Side-chain replacements in a minibinder against a GPW/gp25 family protein

Target, a GPW/gp25 family protein from Cyanophyceae, or possibly one domain of it: MTGRKNLVQAVLNRLHTRQGELAELGHPDYGSRLHELMGELNSDRTRRLAELYLRQCLAQESRIAEVVEVSFEPPQRDLGLQTTLAAQVILRPVDELATIVLNVTLAL

Starting design, an 81-residue minibinder: SKVNLYIRVLERILDPVKIAEKQGHDGGFDADLLRLIRKRAKKWKHGKEIYEVLSKVVDNEDYDEKDLQKAIDELKKIAAQ

This is the structural model for those sequences.
């Protein structure tokens, strides 16, 4: 139950669940606030909030020893497409020296 | 009924499995979320059935996407009652 197996899935499950959505099932804190950024421009402020919300969500996961880095791709100029926030998260599982690189995409 | 919420949670899990595999990670199924939502399942209408459906996945050490889809299908039958 420890280590890397299924950790990526667990992280993605937390990130893709709106915090509060499971309150009726007894788990009001599970999930992330990333959905609150929908409709925003891919600005410096939005990216700073996204990092905060990513780190807050990942802090819930006891299998993560450290969130080593969160970085973002610069905004893309694409007149026909929805603004996308593209993040790379580098995390280190408990009891491991090796890190995992995870890419997270949020449509704004 | 809470059954539809369980269905939505399980269906959401299917997408992260595919995302993880595309990035070259071991996709594996995260049983902890299912254990979390199973914990109080018997409290609801149809709760015993929901608990049993979730247990078939959670208690199977070798479960995969097909087991998850089967659980979703069973929950949909319960919701149709």

The site is mostly helical. The target presents Asn6, Val8, Gln9, Ala10, Leu12, Asn13 and His16 along one helical stretch, and Glu21, Leu22, Glu24 and Leu25 along another. Its loops supply His27, Tyr30 and Arg63, and a strand adds Ile100 through Asn103. The binder meets this surface mainly with its first two helices and the loop between them.

All structures and binding effects described here are computed, and none has been measured. Each mutant is made from and compared with the template, the best design up to that point.

Mutant 1. L5F enlarges Leu5 in the binder's first helix, which rests against the target's Leu25. The mutant ranks lower than the template. Phe5 keeps that contact and reaches the target's Glu21 and Leu22, while the binder's Lys2 gains a salt bridge to the target's Glu24. The added contacts do not explain the loss, though a rigid ring may fit here less comfortably than leucine.

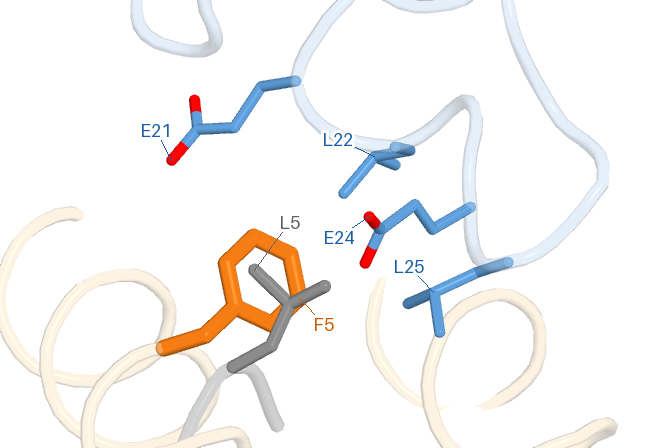
L5F beside the target's Glu21, Leu22, Glu24 and Leu25, with the old side chain in gray, the new one in orange and target residues in blue. The close-ups each come from a single predicted structure, whose polar contacts are dashed; the discussion ignores those that don't recur across predictions.

Mutant 2. In the binder's connecting loop, Asp30 lies against the target's Gln9 and Ala10 and forms a salt bridge with its Arg63. With D30F, predicted affinity falls. The ring still touches Gln9 and Ala10 and adds the target's Asn13, but it cannot pair with the arginine. The extra packing probably fails to make up for the lost charge.

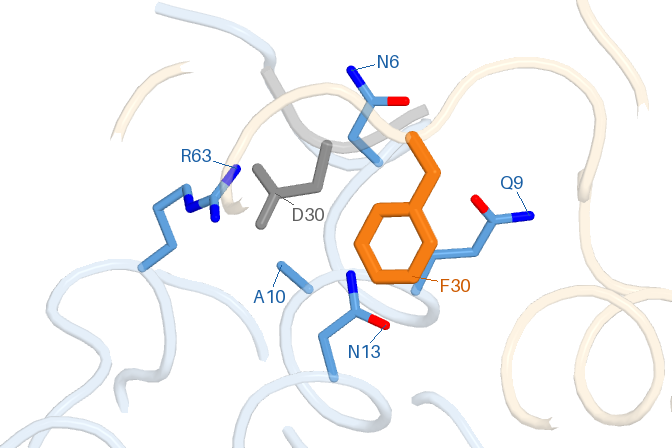
D30F with the target's Asn6, Gln9, Ala10, Asn13 and Arg63.

Mutant 3. I13Y replaces Ile13 in the binder's first helix, whose backbone hydrogen-bonds to the target's Gln9. This mutant is predicted to bind worse. Tyr13 packs against the target's Asn13, but the hydrogen bond disappears, and the binder's Pro16, Leu33 and Leu36 lose contact with the target's Leu12, Asn13 and Tyr30, respectively. The bulky ring seems to unsettle its neighbors on both helices.

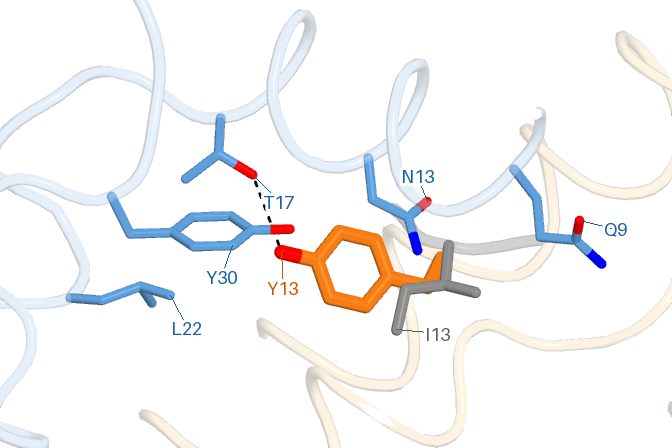
I13Y with the target's Gln9, Asn13, Thr17, Leu22 and Tyr30.

Mutant 4. Arg12, also in the binder's first helix, makes a salt bridge with the target's Glu21 and a hydrogen bond to the backbone of its His16. R12H scores below the template. His12 only grazes the target's His16 and makes neither interaction, probably because histidine is shorter and mostly uncharged.

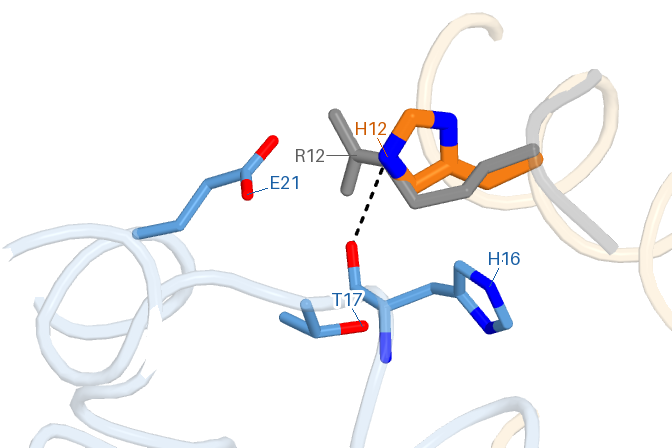
R12H with the target's His16, Thr17 and Glu21.

Mutant 5. D30L puts a branched aliphatic side chain in place of the binder aspartate that pairs with the target's Arg63 and touches its Gln9 and Ala10. The replacement is expected to reduce affinity sharply. No reliable binding pose emerges, so new contacts cannot be assigned. As with phenylalanine, losing the negative charge is a plausible cause.

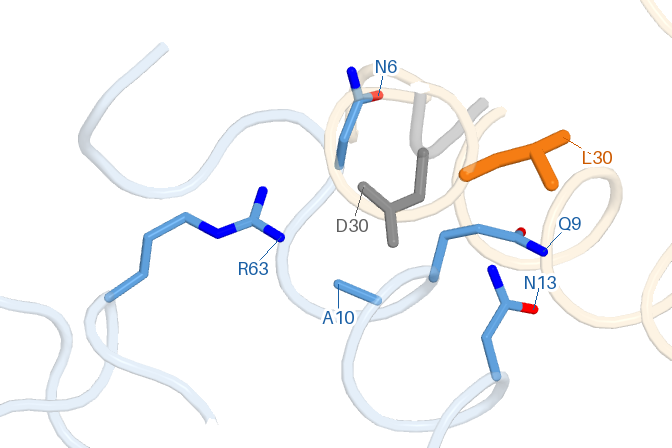
D30L, laid onto the template's pose, with the target's Asn6, Gln9, Ala10, Asn13 and Arg63.

Mutant 6. A20M lengthens the binder's Ala20, a first-helix residue that only brushes the target's Val8 and Leu12. The ranking is essentially unchanged, and alanine stays. Met20 settles against the target's Val8 and Gln9, so there appears to be room, but filling it brings no clear benefit.

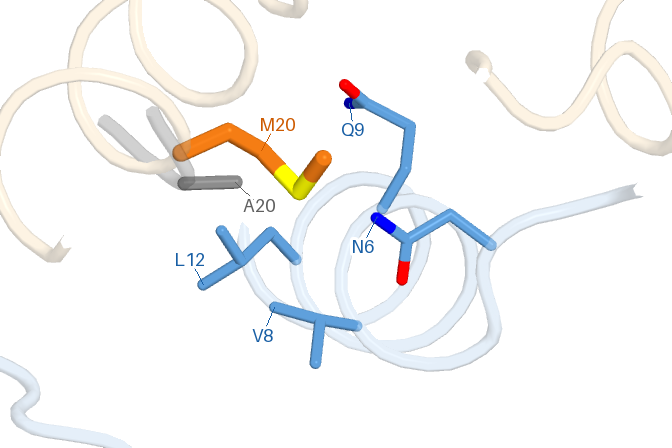
A20M with the target's Asn6, Val8, Gln9 and Leu12.

Mutant 7. His25 in the binder's connecting loop touches the target's Val8 and hydrogen-bonds to the backbone of its Val101. H25Y ranks higher and becomes the template. Tyr25 preserves both interactions and also packs against Ile100 and Val101 on the target's strand. The larger ring likely covers this hydrophobic patch more fully while still offering a hydrogen-bonding group.

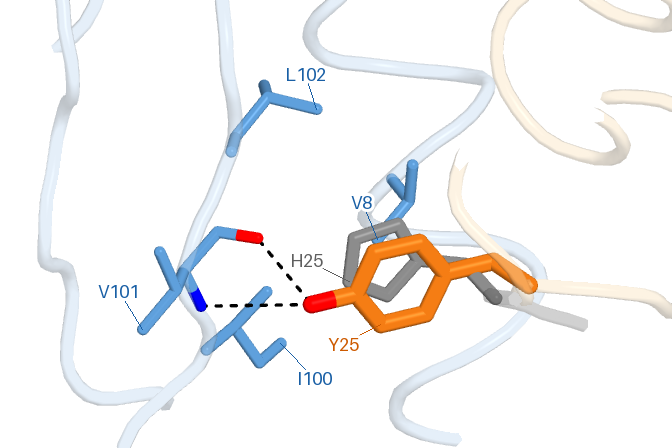
H25Y with the target's Val8, Ile100, Val101 and Leu102.

Mutant 8. I13F revisits the binder's Ile13, which in the current template makes only glancing contact with the target's Asn13. Predicted affinity falls steeply. Phe13 packs against that asparagine, but the binder shifts on the target, gaining some contacts and losing others, including the one between its Asp30 and the target's Gln9. Tyrosine and phenylalanine both disturb the surroundings, which suggests too little room for an aromatic ring.

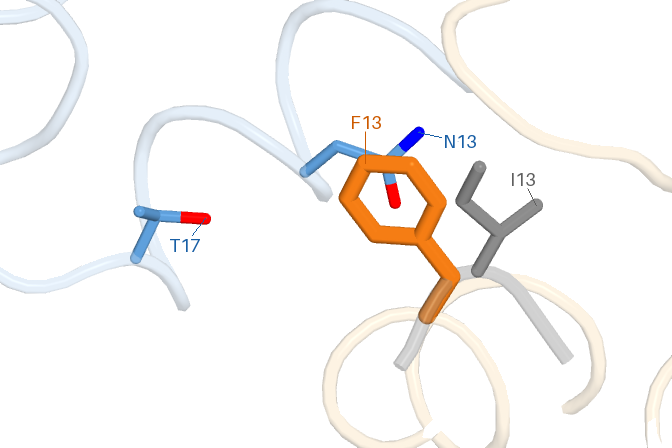
I13F with the target's Asn13 and Thr17.

Mutant 9. Asp32, in the binder's second helix, forms its own salt bridge with the target's Arg63. D32Y is predicted to bind better, and it joins H25Y in the template. Tyr32 gives up the salt bridge and lies against the target's Tyr30. Aromatic packing may be worth more here than a second charge pair, since the binder's Asp30 still engages the arginine.

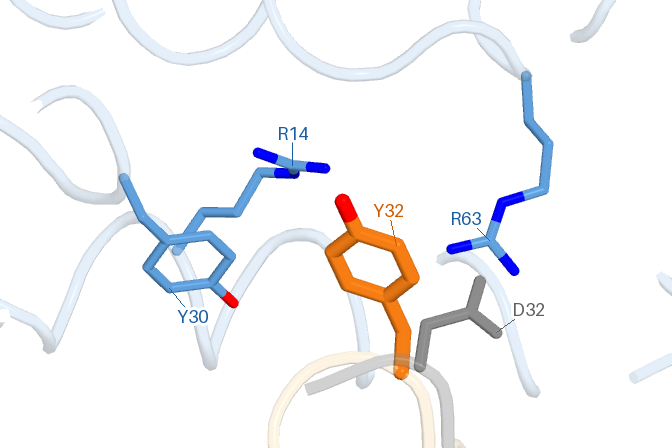
D32Y with the target's Arg14, Tyr30 and Arg63.

Mutant 10. L36Q introduces a polar amide at Leu36 in the binder's second helix. The leucine packs against the target's His27 and Tyr30, and its backbone hydrogen-bonds to that histidine. The mutant scores far below the template, and its placement on the target is uncertain. The two rings probably need a nonpolar partner, since burying glutamine carries a desolvation cost.

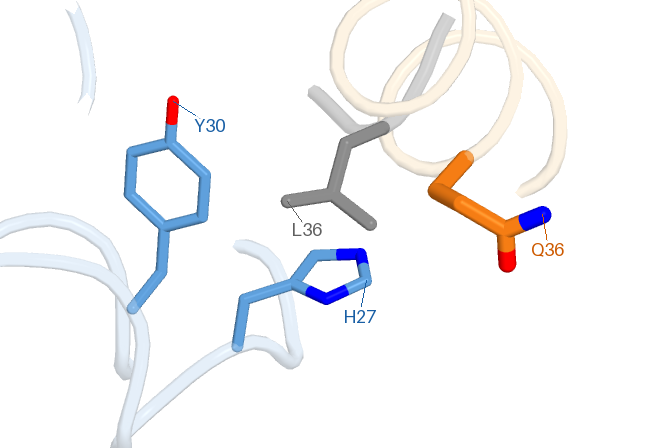
L36Q with the target's His27 and Tyr30.

Mutant 11. D30N keeps the shape of the binder's Asp30 but removes its charge. In this template, the aspartate pairs with the target's Arg63, touches its Gln9 and Ala10, and makes a backbone hydrogen bond to Gln9. The mutant ranks much lower. Asn30 retains that bond and adds hydrogen bonds to the target's Asn6, but the salt bridge is gone. All three replacements at this position lose the charge, and this closest match is the best evidence that the charge matters.

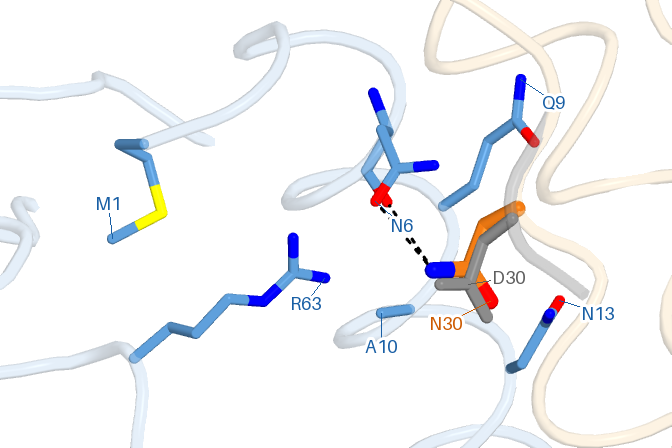
D30N with the target's Met1, Asn6, Gln9, Ala10, Asn13 and Arg63.

Mutant 12. The binder's Leu33, in the second helix, touches both Asn13 and Tyr30 of the target. Shortening it through L33V is expected to reduce affinity greatly. Val33 reaches only Tyr30, and the backbone hydrogen bond from the binder's Leu36 to the target's His27 is lost. Valine is probably too short to span the gap, and its beta branch is less suited to a helix.

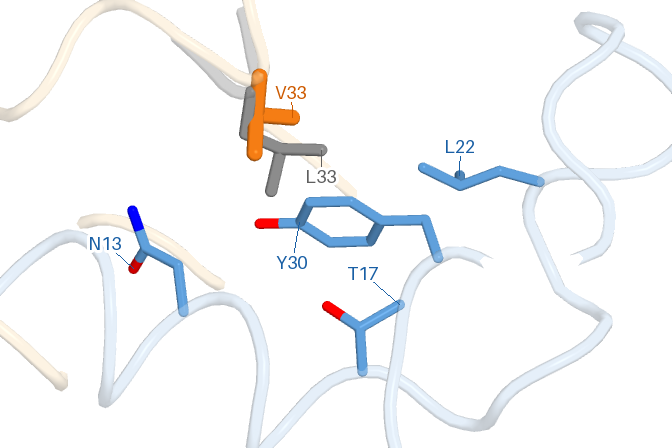
L33V with the target's Asn13, Thr17, Leu22 and Tyr30.

Mutant 13. L5F returns, now on the template carrying H25Y+D32Y, where the binder's Leu5 still rests on the target's Leu25. It is predicted to bind far worse, and the model yields no dependable pose to inspect. Leucine is preferred in both backgrounds, perhaps for its smaller, more adaptable shape.

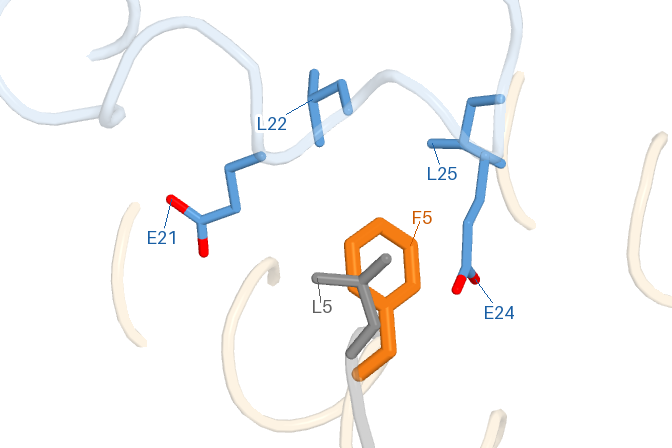
L5F with the target's Glu21, Leu22, Glu24 and Leu25.

Mutant 14. R12Y exchanges the binder's Arg12, which here lies along the target's His16 and pairs with its Glu21. Predicted affinity falls by a wide margin. Tyr12 touches both residues but forms no salt bridge, and the binder's Tyr32 loses contact with the target's Tyr30. Together with R12H, this suggests that a ring cannot stand in for a long, positively charged side chain.

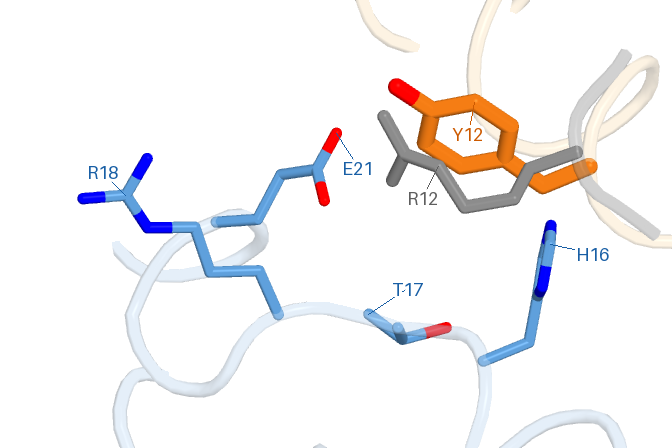
R12Y with the target's His16, Thr17, Arg18 and Glu21.

Mutant 15. F29E places a charge at Phe29 in the binder's connecting loop, which has only marginal contact with the target's Asn6 and Gln9. The mutant ranks far lower and has no well-defined pose. Such faint contacts do not account for the drop. Phenylalanine may instead support the loop that carries the binder's Tyr25 and Asp30.

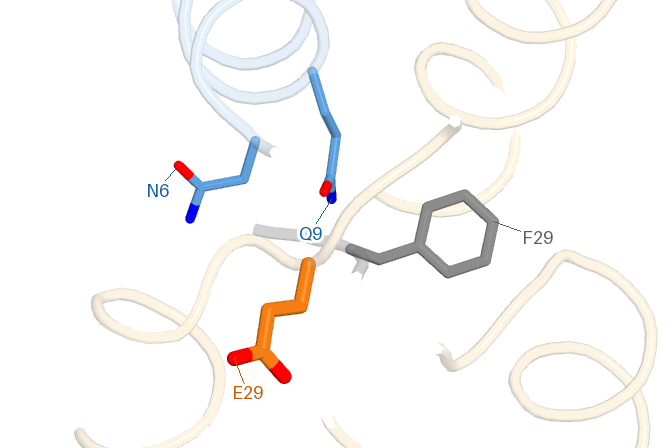
F29E with the target's Asn6 and Gln9.

Mutant 16. Pro16 sits within the binder's first helix, against the target's Leu12, Asn13 and His16. P16L is expected to enhance affinity and is carried forward. Leu16 packs against the target's Leu12 and His16, with small gains and losses elsewhere in the interface. Leucine may fit this surface better, and it also restores the backbone NH that proline lacks, which could steady the helix.

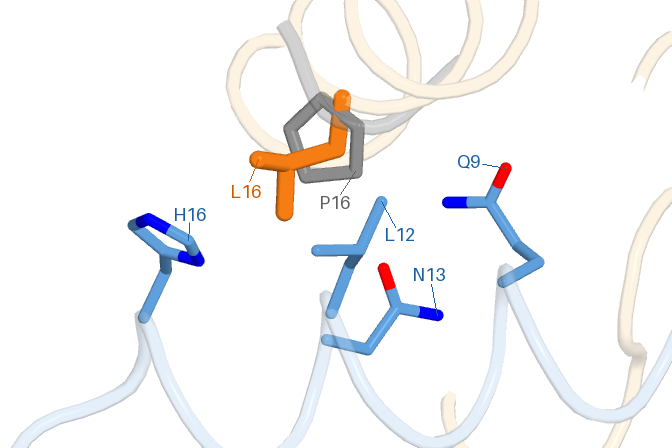
P16L with the target's Gln9, Leu12, Asn13 and His16.

The best design overall carries P16L+H25Y+D32Y. It ranks far higher than the starting design, and its interface is predicted with confidence.

Final design: SKVNLYIRVLERILDLVKIAEKQGYDGGFDAYLLRLIRKRAKKWKHGKEIYEVLSKVVDNEDYDEKDLQKAIDELKKIAAQ

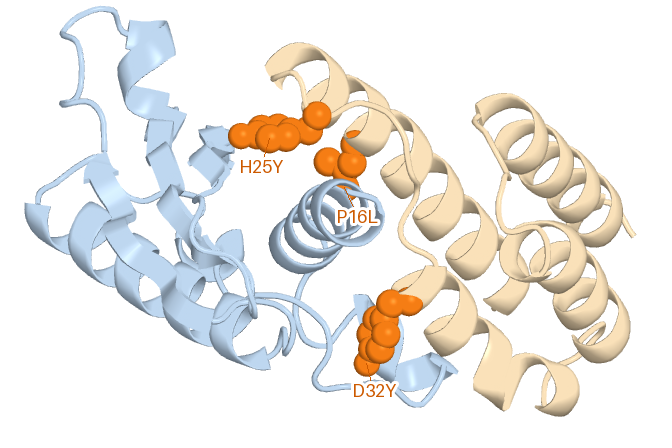
The final complex, with the target in pale blue, the binder in pale orange and the side chains that differ from the start as orange spheres.

The predictions favor a binder with two charged anchors: Arg12 facing the target's Glu21, and Asp30 facing its Arg63. Around these they favor tyrosine at binder position 25, against the target's Val8, Ile100 and Val101, and at position 32, against its Tyr30. Leucine is preferred at binder position 5 for the target's Leu25, at 16 for its Leu12 and His16, at 33 for its Asn13 and Tyr30, and at 36 for its His27 and Tyr30.

The predictions argue against neutralizing either anchor, placing aromatic rings at binder positions 5 or 13, shortening Leu33, making Leu36 polar, or putting an acid in place of Phe29. Methionine at binder position 20 is tolerated but adds no clear advantage. Extra contact alone is a poor guide on this target, and the favored replacements add hydrophobic or aromatic packing while leaving both anchors intact.